Q: A glutamate sits on a loop between two helices of the target, a prophage protein from Citrobacter rodentium. An antibody Fv is designed against the surface around it.

The target sequence is MITPKEAEKRTREIVAEYISVCGCENPNHIRQVLIKLISMASHAIVATNGLDQAIYALHATSDHLRKLPPLYELEITEEGHVRIIGVSRH

The starting antibody is VH: QVQLLESGGKLVKPGGSLRLSCAASGFTIRLSMMIWIRQAPGKGLEWISYIQQLEGKTIYADSLMGRFTISRDNAKNSLYLQMNSLRTEDTAVYYCARRHVGVDPETLTLRVTVHWGQGTLVTVSS VL: DIVMTQSPLSLPVTPGEPASISCRSSQSLVNSDGDTLLEWYLQKPGQSPQLLIYLASNRASGVPDRFSGSGSGTDFTLKISRVEAEDAGVYYCMQTLEKPRTFGGGTKVEIK

Computed backbone of the complex, before any changes:
Amino acid sequence: MITPKEAEKRTREIVAEYISVCGCENPNHIRQVLIKLISMASHAIVATNGLDQAIYALHATSDHLRKLPPLYELEITEEGHVRIIGVSRH
Amino acid sequence: QVQLLESGGKLVKPGGSLRLSCAASGFTIRLSMMIWIRQAPGKGLEWISYIQQLEGKTIYADSLMGRFTISRDNAKNSLYLQMNSLRTEDTAVYYCARRHVGVDPETLTLRVTVHWGQGTLVTVSS
Amino acid sequence: DIVMTQSPLSLPVTPGEPASISCRSSQSLVNSDGDTLLEWYLQKPGQSPQLLIYLASNRASGVPDRFSGSGSGTDFTLKISRVEAEDAGVYYCMQTLEKPRTFGGGTKVEIK
Repeated sequence: MITPKEAEKRTREIVAEYISVCGCENPNHIRQVLIKLISMASHAIVATNGLDQAIYALHATSDHLRKLPPLYELEITEEGHVRIIGVSRH
Repeated sequence: QVQLLESGGKLVKPGGSLRLSCAASGFTIRLSMMIWIRQAPGKGLEWISYIQQLEGKTIYADSLMGRFTISRDNAKNSLYLQMNSLRTEDTAVYYCARRHVGVDPETLTLRVTVHWGQGTLVTVSS
Repeated sequence: DIVMTQSPLSLPVTPGEPASISCRSSQSLVNSDGDTLLEWYLQKPGQSPQLLIYLASNRASGVPDRFSGSGSGTDFTLKISRVEAEDAGVYYCMQTLEKPRTFGGGTKVEIK
């Protein structure tokens, strides 16, 4: 079985490739197609390990995201929308 | 490496027809948005049309009045522009372009790239 | 169609000095998700255009950090902090909010 580090590297490549074939025109399209990816991966966990394991994995992922420092900056527009600012800083 | 090479530009009389080609390499044309843009001599850039990745929905600038048709051949990895009822104002360098929106696989941050061909000159003159 | 208006039409610049190019749109380029759908392109003499900036402020890969984009709504600016000889050419803004996509008229940057 591959290591967690090897799995992360391969998954990054798969996510980038998946996005690249989806015909995205803007960041909202990327969000939409990644929601589908999250849904399908979760359904695969349900099918292989049951609903409780899928729900646990989603909660664990949510908790992990809250602990990470931001990989990007967020801006609230005058209309109250959240916008991801690009990578001009690094 | 992504490369785009336009061909087929030449002198054509008004009312004539011409088909431009764009040979693509370094990527699969079906998986990218492909675009035609033109530039009249001494003038700015004008967007003409695009064909969407996958299903290949097409959109055209209204100014073309149905005279131009964009198409692609996935097997030959090539983009085409069929131009009919040519007018003198269609004289321009015609560029093929590829636009891609994705993420950097190492950082997962947004990455937008646009590749352009060298252009091919179409001259419409009596 | 969204009209894109650039100023100035021509901008002579001394090497090493800053440059600023303005672009205005006939309507807001901010979409419902809060993204500003404006791009900047450079066409160097005798070359095809190249992407400099997308989403108003993001530099494309390989673009030097002396280039910066700013603005939201209808008013946009491209700045070059220290102009170099290779920066000469015509700069275009383009909106990607609506189809057909439309370019500005161009700003010619000349090195004095």

How do they meet?

A: That glutamate, E25, takes hydrogen bonds from H:Q52 and H:R99, while CDR-H3 runs along the helix from R12 to S20. H: and L: mark the antibody's heavy and light chains, each numbered sequentially, and target residues have no prefix. All structures and binding effects here come from prediction, with no laboratory measurement behind them. Each step is compared with the parent sequence, the best design up to then.

Q: L:D33 in CDR-L1 lies against N28. What does L:D33E do?

A: It ranks level with the parent sequence and is not kept. The glutamate also rests on N28, so the extra length seems to add nothing.

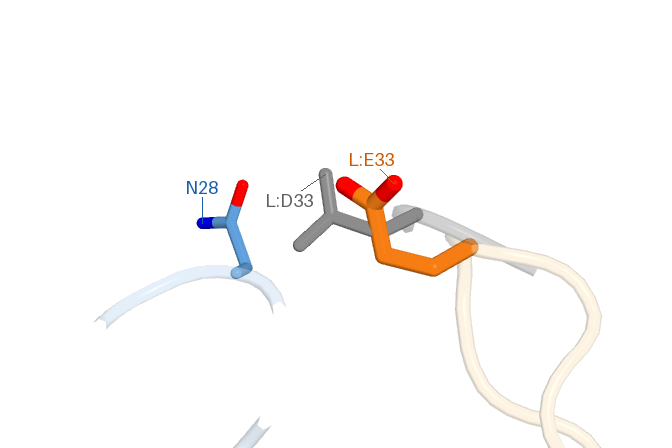
L:D33E beside N28, with the old side chain gray, the new one orange and target residues blue. In every panel, a dashed line is a polar contact in that particular model; a bond that most other predictions lack is treated as absent in the text.

Q: H:V101 in CDR-H3 touches C24 and E25. What about H:V101W?

A: Predicted affinity falls, so valine stays. Tryptophan extends the contact to N26 and P27, but its double ring may be too bulky to sit comfortably against this loop.

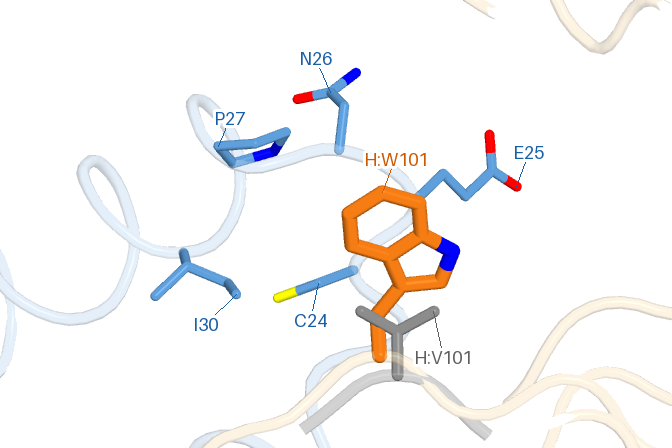
H:V101W with C24, E25, N26, P27 and I30.

Q: Its neighbor H:H100 leans on S20. How does H:H100R fare?

A: It ranks lower and is dropped. Arginine hydrogen-bonds to S20, but the antibody shifts and H:Q52 loses its bond to E25. The long side chain probably fits only by disturbing its surroundings.

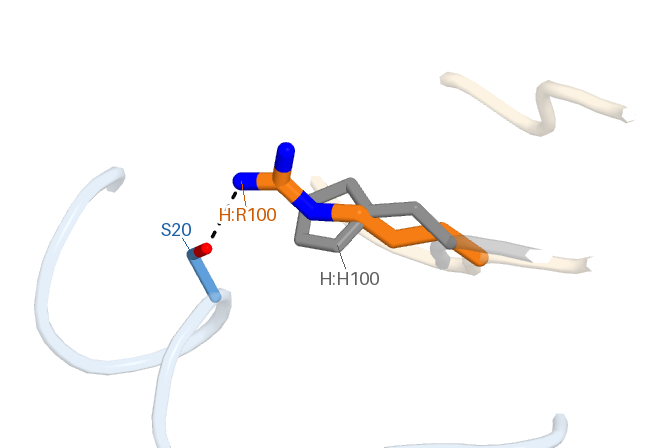
H:H100R next to S20.

Q: Next come H:L108H, L:G34N and L:R59I together. The leucine lies on R12, the glycine's backbone bonds to R83, and the arginine has no consistent partner.

A: Computed binding goes down sharply, and the set is discarded. No reliable arrangement of the complex emerges. Losing the leucine's nonpolar contact could contribute, but the substitutions cannot be separated.

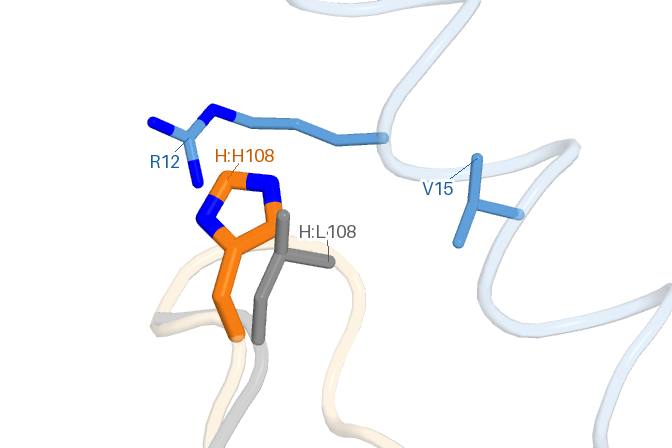
H:L108H near R12 and V15, with the variant overlaid on the parent sequence's pose.

Q: What about H:M33Q, H:Q52S and H:H100N? The methionine grazes E25, the glutamine bonds to it, and the histidine touches S20.

A: Predicted affinity holds steady, and the parent sequence remains. H:Q33 bonds to the backbone of C24 and H:N100 to that of S20, while H:S52 has no lasting contact. Gains and losses may cancel.

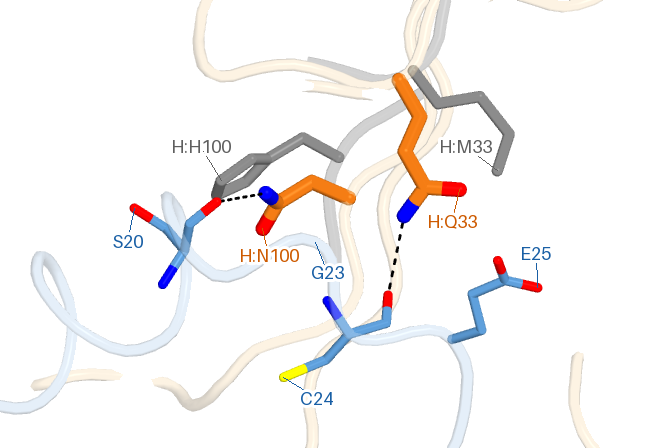
H:M33Q and H:H100N with S20, G23, C24 and E25.

Q: L:T36 makes no regular contact with the target. What happens with L:T36Q?

A: The ranking hardly moves, so threonine stays. Glutamine finds no partner either. Elsewhere, H:Y50 replaces H:Q52 in bonding to E25 and L:D33 forms a salt bridge with R31, apparently without net benefit.

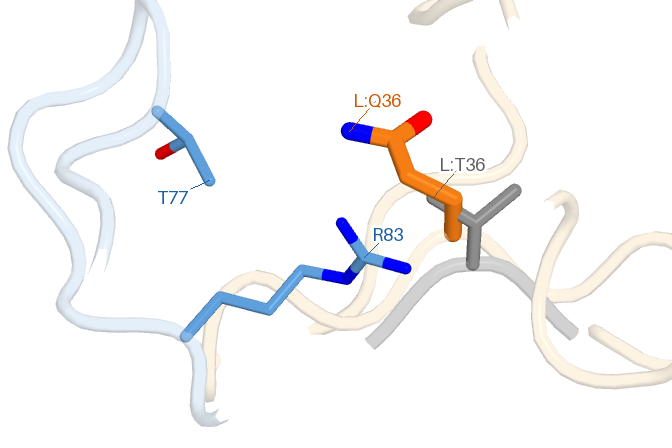
L:T36Q with T77 and R83.

Q: Now take H:V101K, H:G102F and L:G34Q. The valine touches C24 and E25, H:G102 brushes I19 and I30, and L:G34 has its backbone bond to R83.

A: The modelled interaction gets much weaker, and none is kept. The antibody's placement becomes uncertain. A ring replacing glycine so near the target could clash, though either other substitution might share the blame.

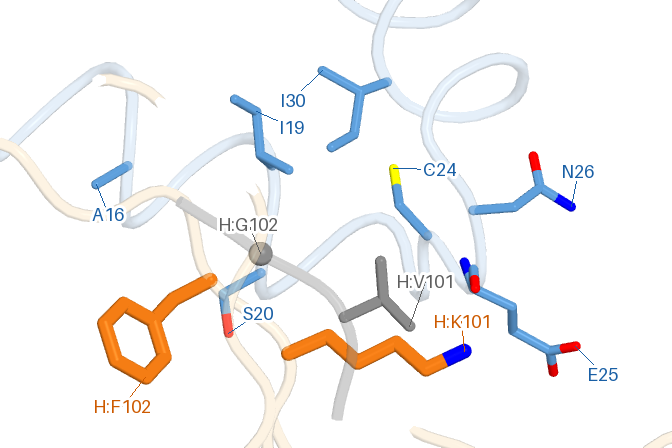
H:V101K and H:G102F with A16, I19, S20, C24, E25, N26 and I30.

Q: And H:G102S alone, at that light contact with I19 and I30?

A: Predicted affinity falls steeply, with no dependable pose, and glycine stays. Even serine is small, so this position probably has no room for a side chain or needs a backbone shape that glycine adopts most easily.

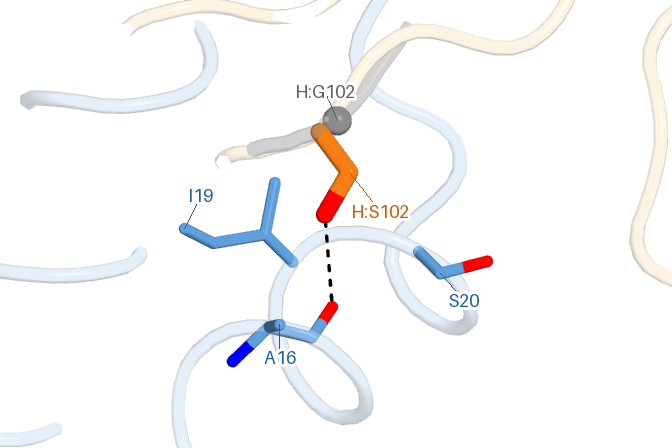
H:G102S near A16, I19 and S20.

Q: H:L31 in CDR-H1 rests on V21. What does H:L31N give?

A: It ranks higher and becomes the parent sequence. Asparagine still rests on V21, so the contacts do not explain the gain. A polar group may simply suit a spot that could be partly exposed to water.

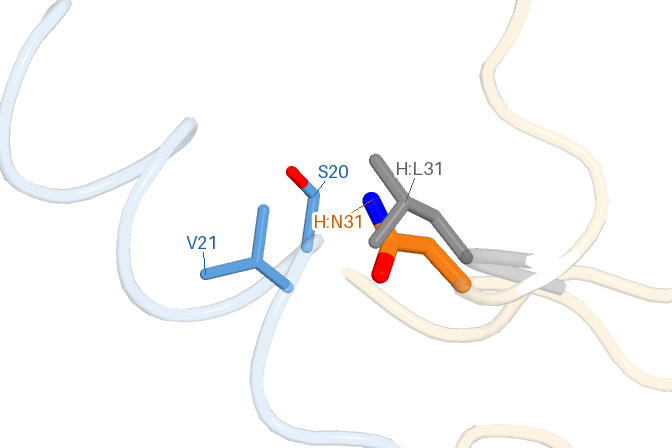
H:L31N beside S20 and V21.

Q: What about H:V101F, H:T107D and L:D35E? The valine now touches C24, E25, N26 and I30, the threonine skims R12, and the aspartate skims P27.

A: Computed binding goes up, and all three are carried forward. H:F101 keeps the valine's contacts and adds P27. L:E35 reaches N26, P27 and R83 and bonds to the backbone of N28, while H:D107 still only skims R12.

The antibody also shifts. H:M33 settles on E25 as H:Q52 loses its bond there, and H:Q53 trades backbone bonds at G23 and C24 for one at S20 and contact with V21. Phenylalanine may fit where tryptophan is too large, but no single substitution can take the credit.

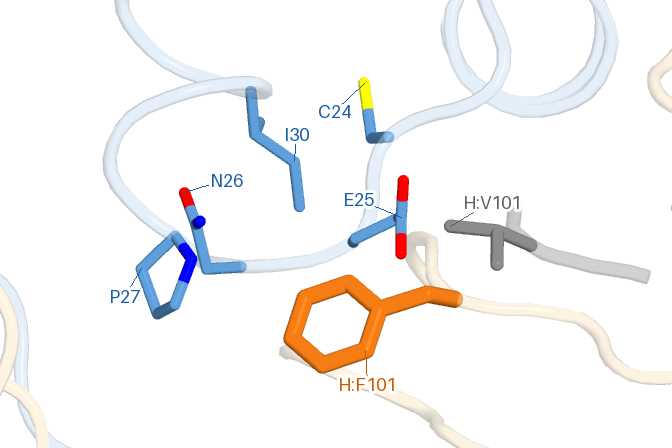
H:V101F with C24, E25, N26, P27 and I30.

Q: Next are H:D107L, L:S32N and L:L55S. The aspartate is just within reach of R12, the serine just within reach of H81, and the leucine in CDR-L2 sits on P27.

A: This variant ranks far lower and is set aside. H:L107 and L:N32 make only faint contacts, and L:S55 leaves P27. H:Q52 regains E25 and H:L54 meets C22, but H:Q53 lets go of S20 and V21, and H:P105 loses its backbone bond to R12. Uncovering the nonpolar proline ring is one plausible cost; removing a negative charge near R12 is another.

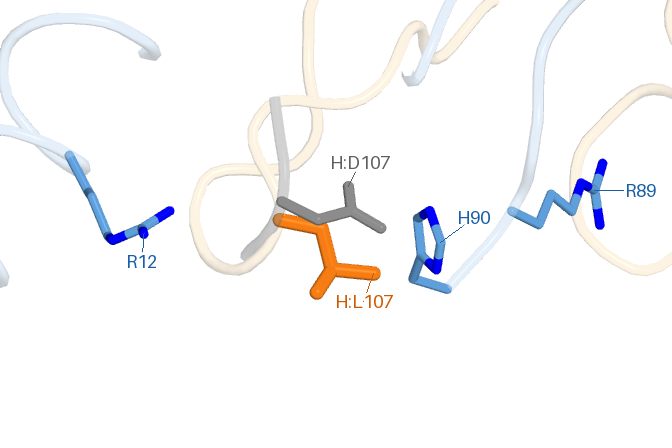
H:D107L with R12, R89 and H90.

Q: How about H:V103R, H:P105D and H:T109I? The valine lies on A16 and I19. The proline touches E13 and A16 and bonds through its backbone to R12, while the threonine has no stable contact.

A: Predicted affinity drops heavily, so the parent sequence stands. The complex has no trustworthy pose. Charges probably suit the nonpolar A16 and I19 patch poorly, and E13 could repel aspartate, though neither effect is isolated.

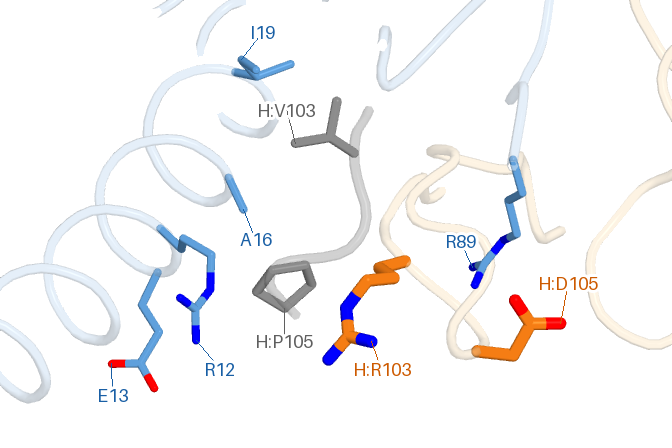
H:V103R and H:P105D near R12, E13, A16, I19 and R89, overlaid on the parent sequence's pose.

Q: H:Q53 in CDR-H2 bonds to the S20 backbone and touches V21. What does H:Q53H do?

A: Computed binding is about the same, and glutamine stays. Histidine bonds to the G23 backbone instead, and H:L108 picks up V15. One backbone partner seems about as good as the other.

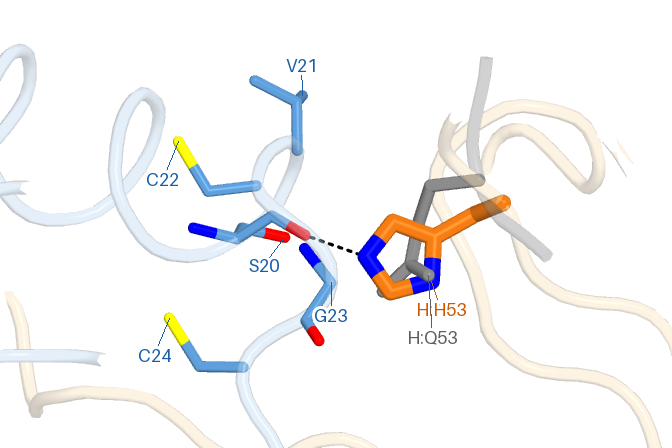
H:Q53H with S20, V21, C22, G23 and C24.

Q: H:L54 only grazes V21. And H:L54T?

A: It ranks alongside the parent sequence and is not adopted. Threonine grazes V21 too, while the antibody shifts and H:Q53 loses S20 and V21. This edge of the interface appears forgiving.

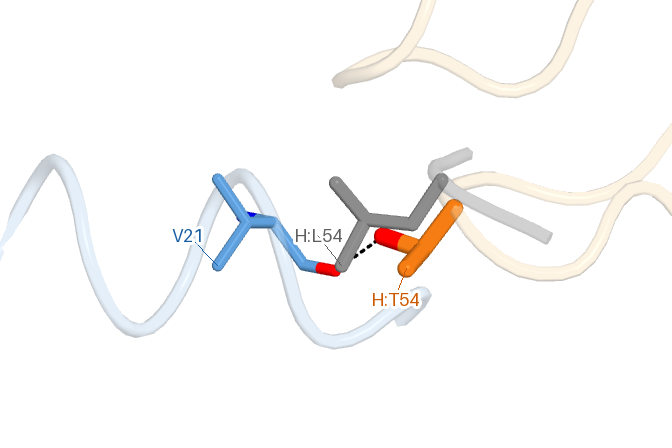
H:L54T near V21.

Q: L:D33 now both touches and hydrogen-bonds to N28. What happens with L:D33N?

A: The modelled interaction is essentially unchanged, so aspartate remains. Asparagine keeps the contact without the bond, suggesting that neither the bond nor the charge matters much.

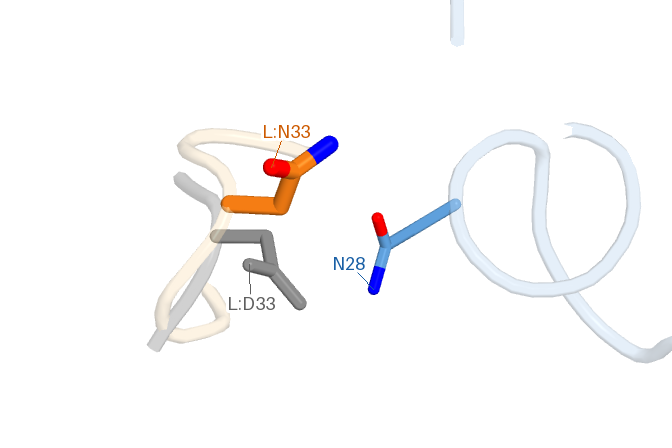
L:D33N beside N28.

Q: H:L108 lies against R12. What about H:L108E?

A: Computed binding goes down a long way, and leucine stays. No convincing pose is found. Although glutamate could in principle pair with arginine, leucine probably serves to cover the nonpolar stem of R12 and nearby V15. That would also fit the drop in the step containing H:L108H.

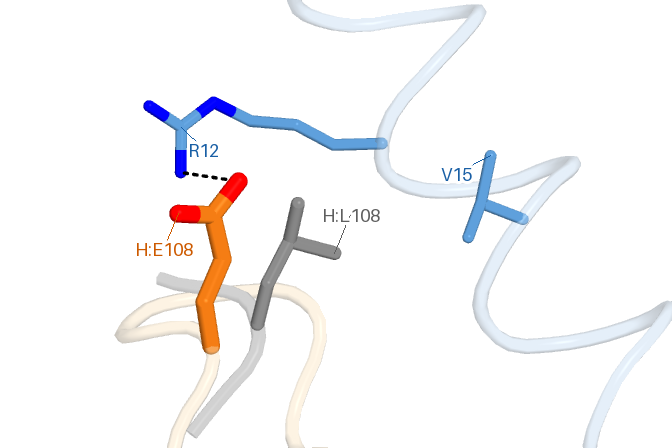
H:L108E with R12 and V15.

Q: H:H100 still leans on S20. What does H:H100N do by itself?

A: Predicted affinity rises, making this the parent sequence. Asparagine hydrogen-bonds to S20, and H:L54 and H:L108 close onto V21 and V15. A compact amide seems to supply the bond without the disruption arginine causes. Its earlier neutral showing involved two other substitutions and a different parent sequence.

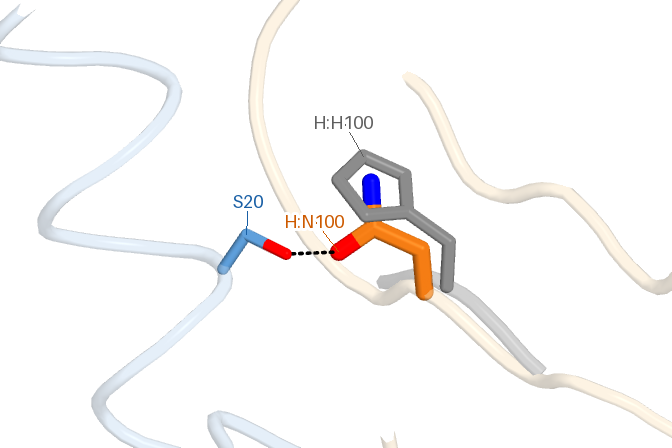
H:H100N next to S20.

Q: L:G34 now just brushes E79 and H81. How does L:G34D fare?

A: The ranking is much the same, and glycine is retained. Aspartate makes no persistent contact, so this glycine appears much less constrained than H:G102.

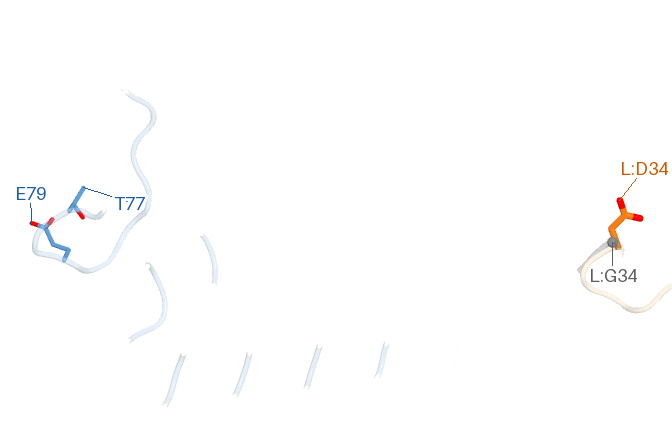
L:G34D with T77 and E79.

Q: Which design is best overall?

A: The one carrying H:L31N, H:H100N, H:V101F, H:T107D and L:D35E. It ranks far higher than the start, and its interface is predicted with confidence.

Its sequence is VH: QVQLLESGGKLVKPGGSLRLSCAASGFTIRNSMMIWIRQAPGKGLEWISYIQQLEGKTIYADSLMGRFTISRDNAKNSLYLQMNSLRTEDTAVYYCARRNFGVDPEDLTLRVTVHWGQGTLVTVSS VL: DIVMTQSPLSLPVTPGEPASISCRSSQSLVNSDGETLLEWYLQKPGQSPQLLIYLASNRASGVPDRFSGSGSGTDFTLKISRVEAEDAGVYYCMQTLEKPRTFGGGTKVEIK

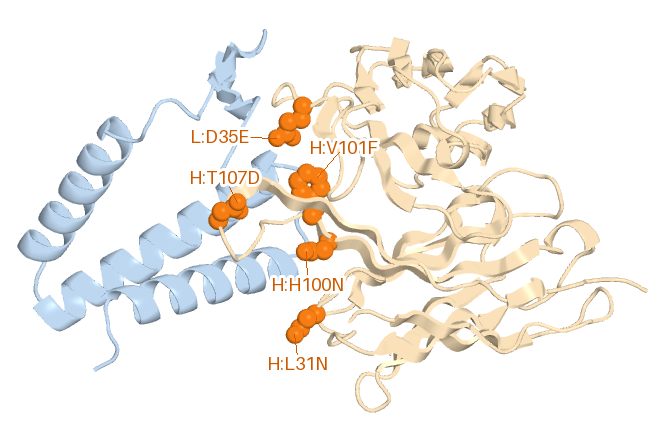
The final complex, with the target pale blue, the antibody pale orange and side chains that differ from the start as orange spheres.

Q: What does this target want from a binder?

A: The predictions favor a closely fitted CDR-H3. Along the helix, that means nonpolar side chains: H:V103 on A16 and I19, H:P105 on E13 and A16, and H:L108 on R12 and V15. The backbones of H:P105 and H:E106 bond to R12, and H:D107 lies against R89. Glycine is preferred at H:102, and asparagine at both H:100, by S20, and H:31, by V21.

From C24 to I30, the favored design places H:F101 against the target, with L:L55 on P27 and L:E35 reaching the N28 backbone, although support for these comes from combined substitutions. E25 forms salt bridges with L:K99 and L:R101, positions no step tests. L:33, L:34, L:36, H:53 and H:54 tolerate the single substitutions tried, with no predicted gain.

The predictions argue against a side chain at H:102, glutamate at H:108, arginine at H:100 and tryptophan at H:101, and more tentatively against charges at H:103 and H:105 or a small polar residue at L:55.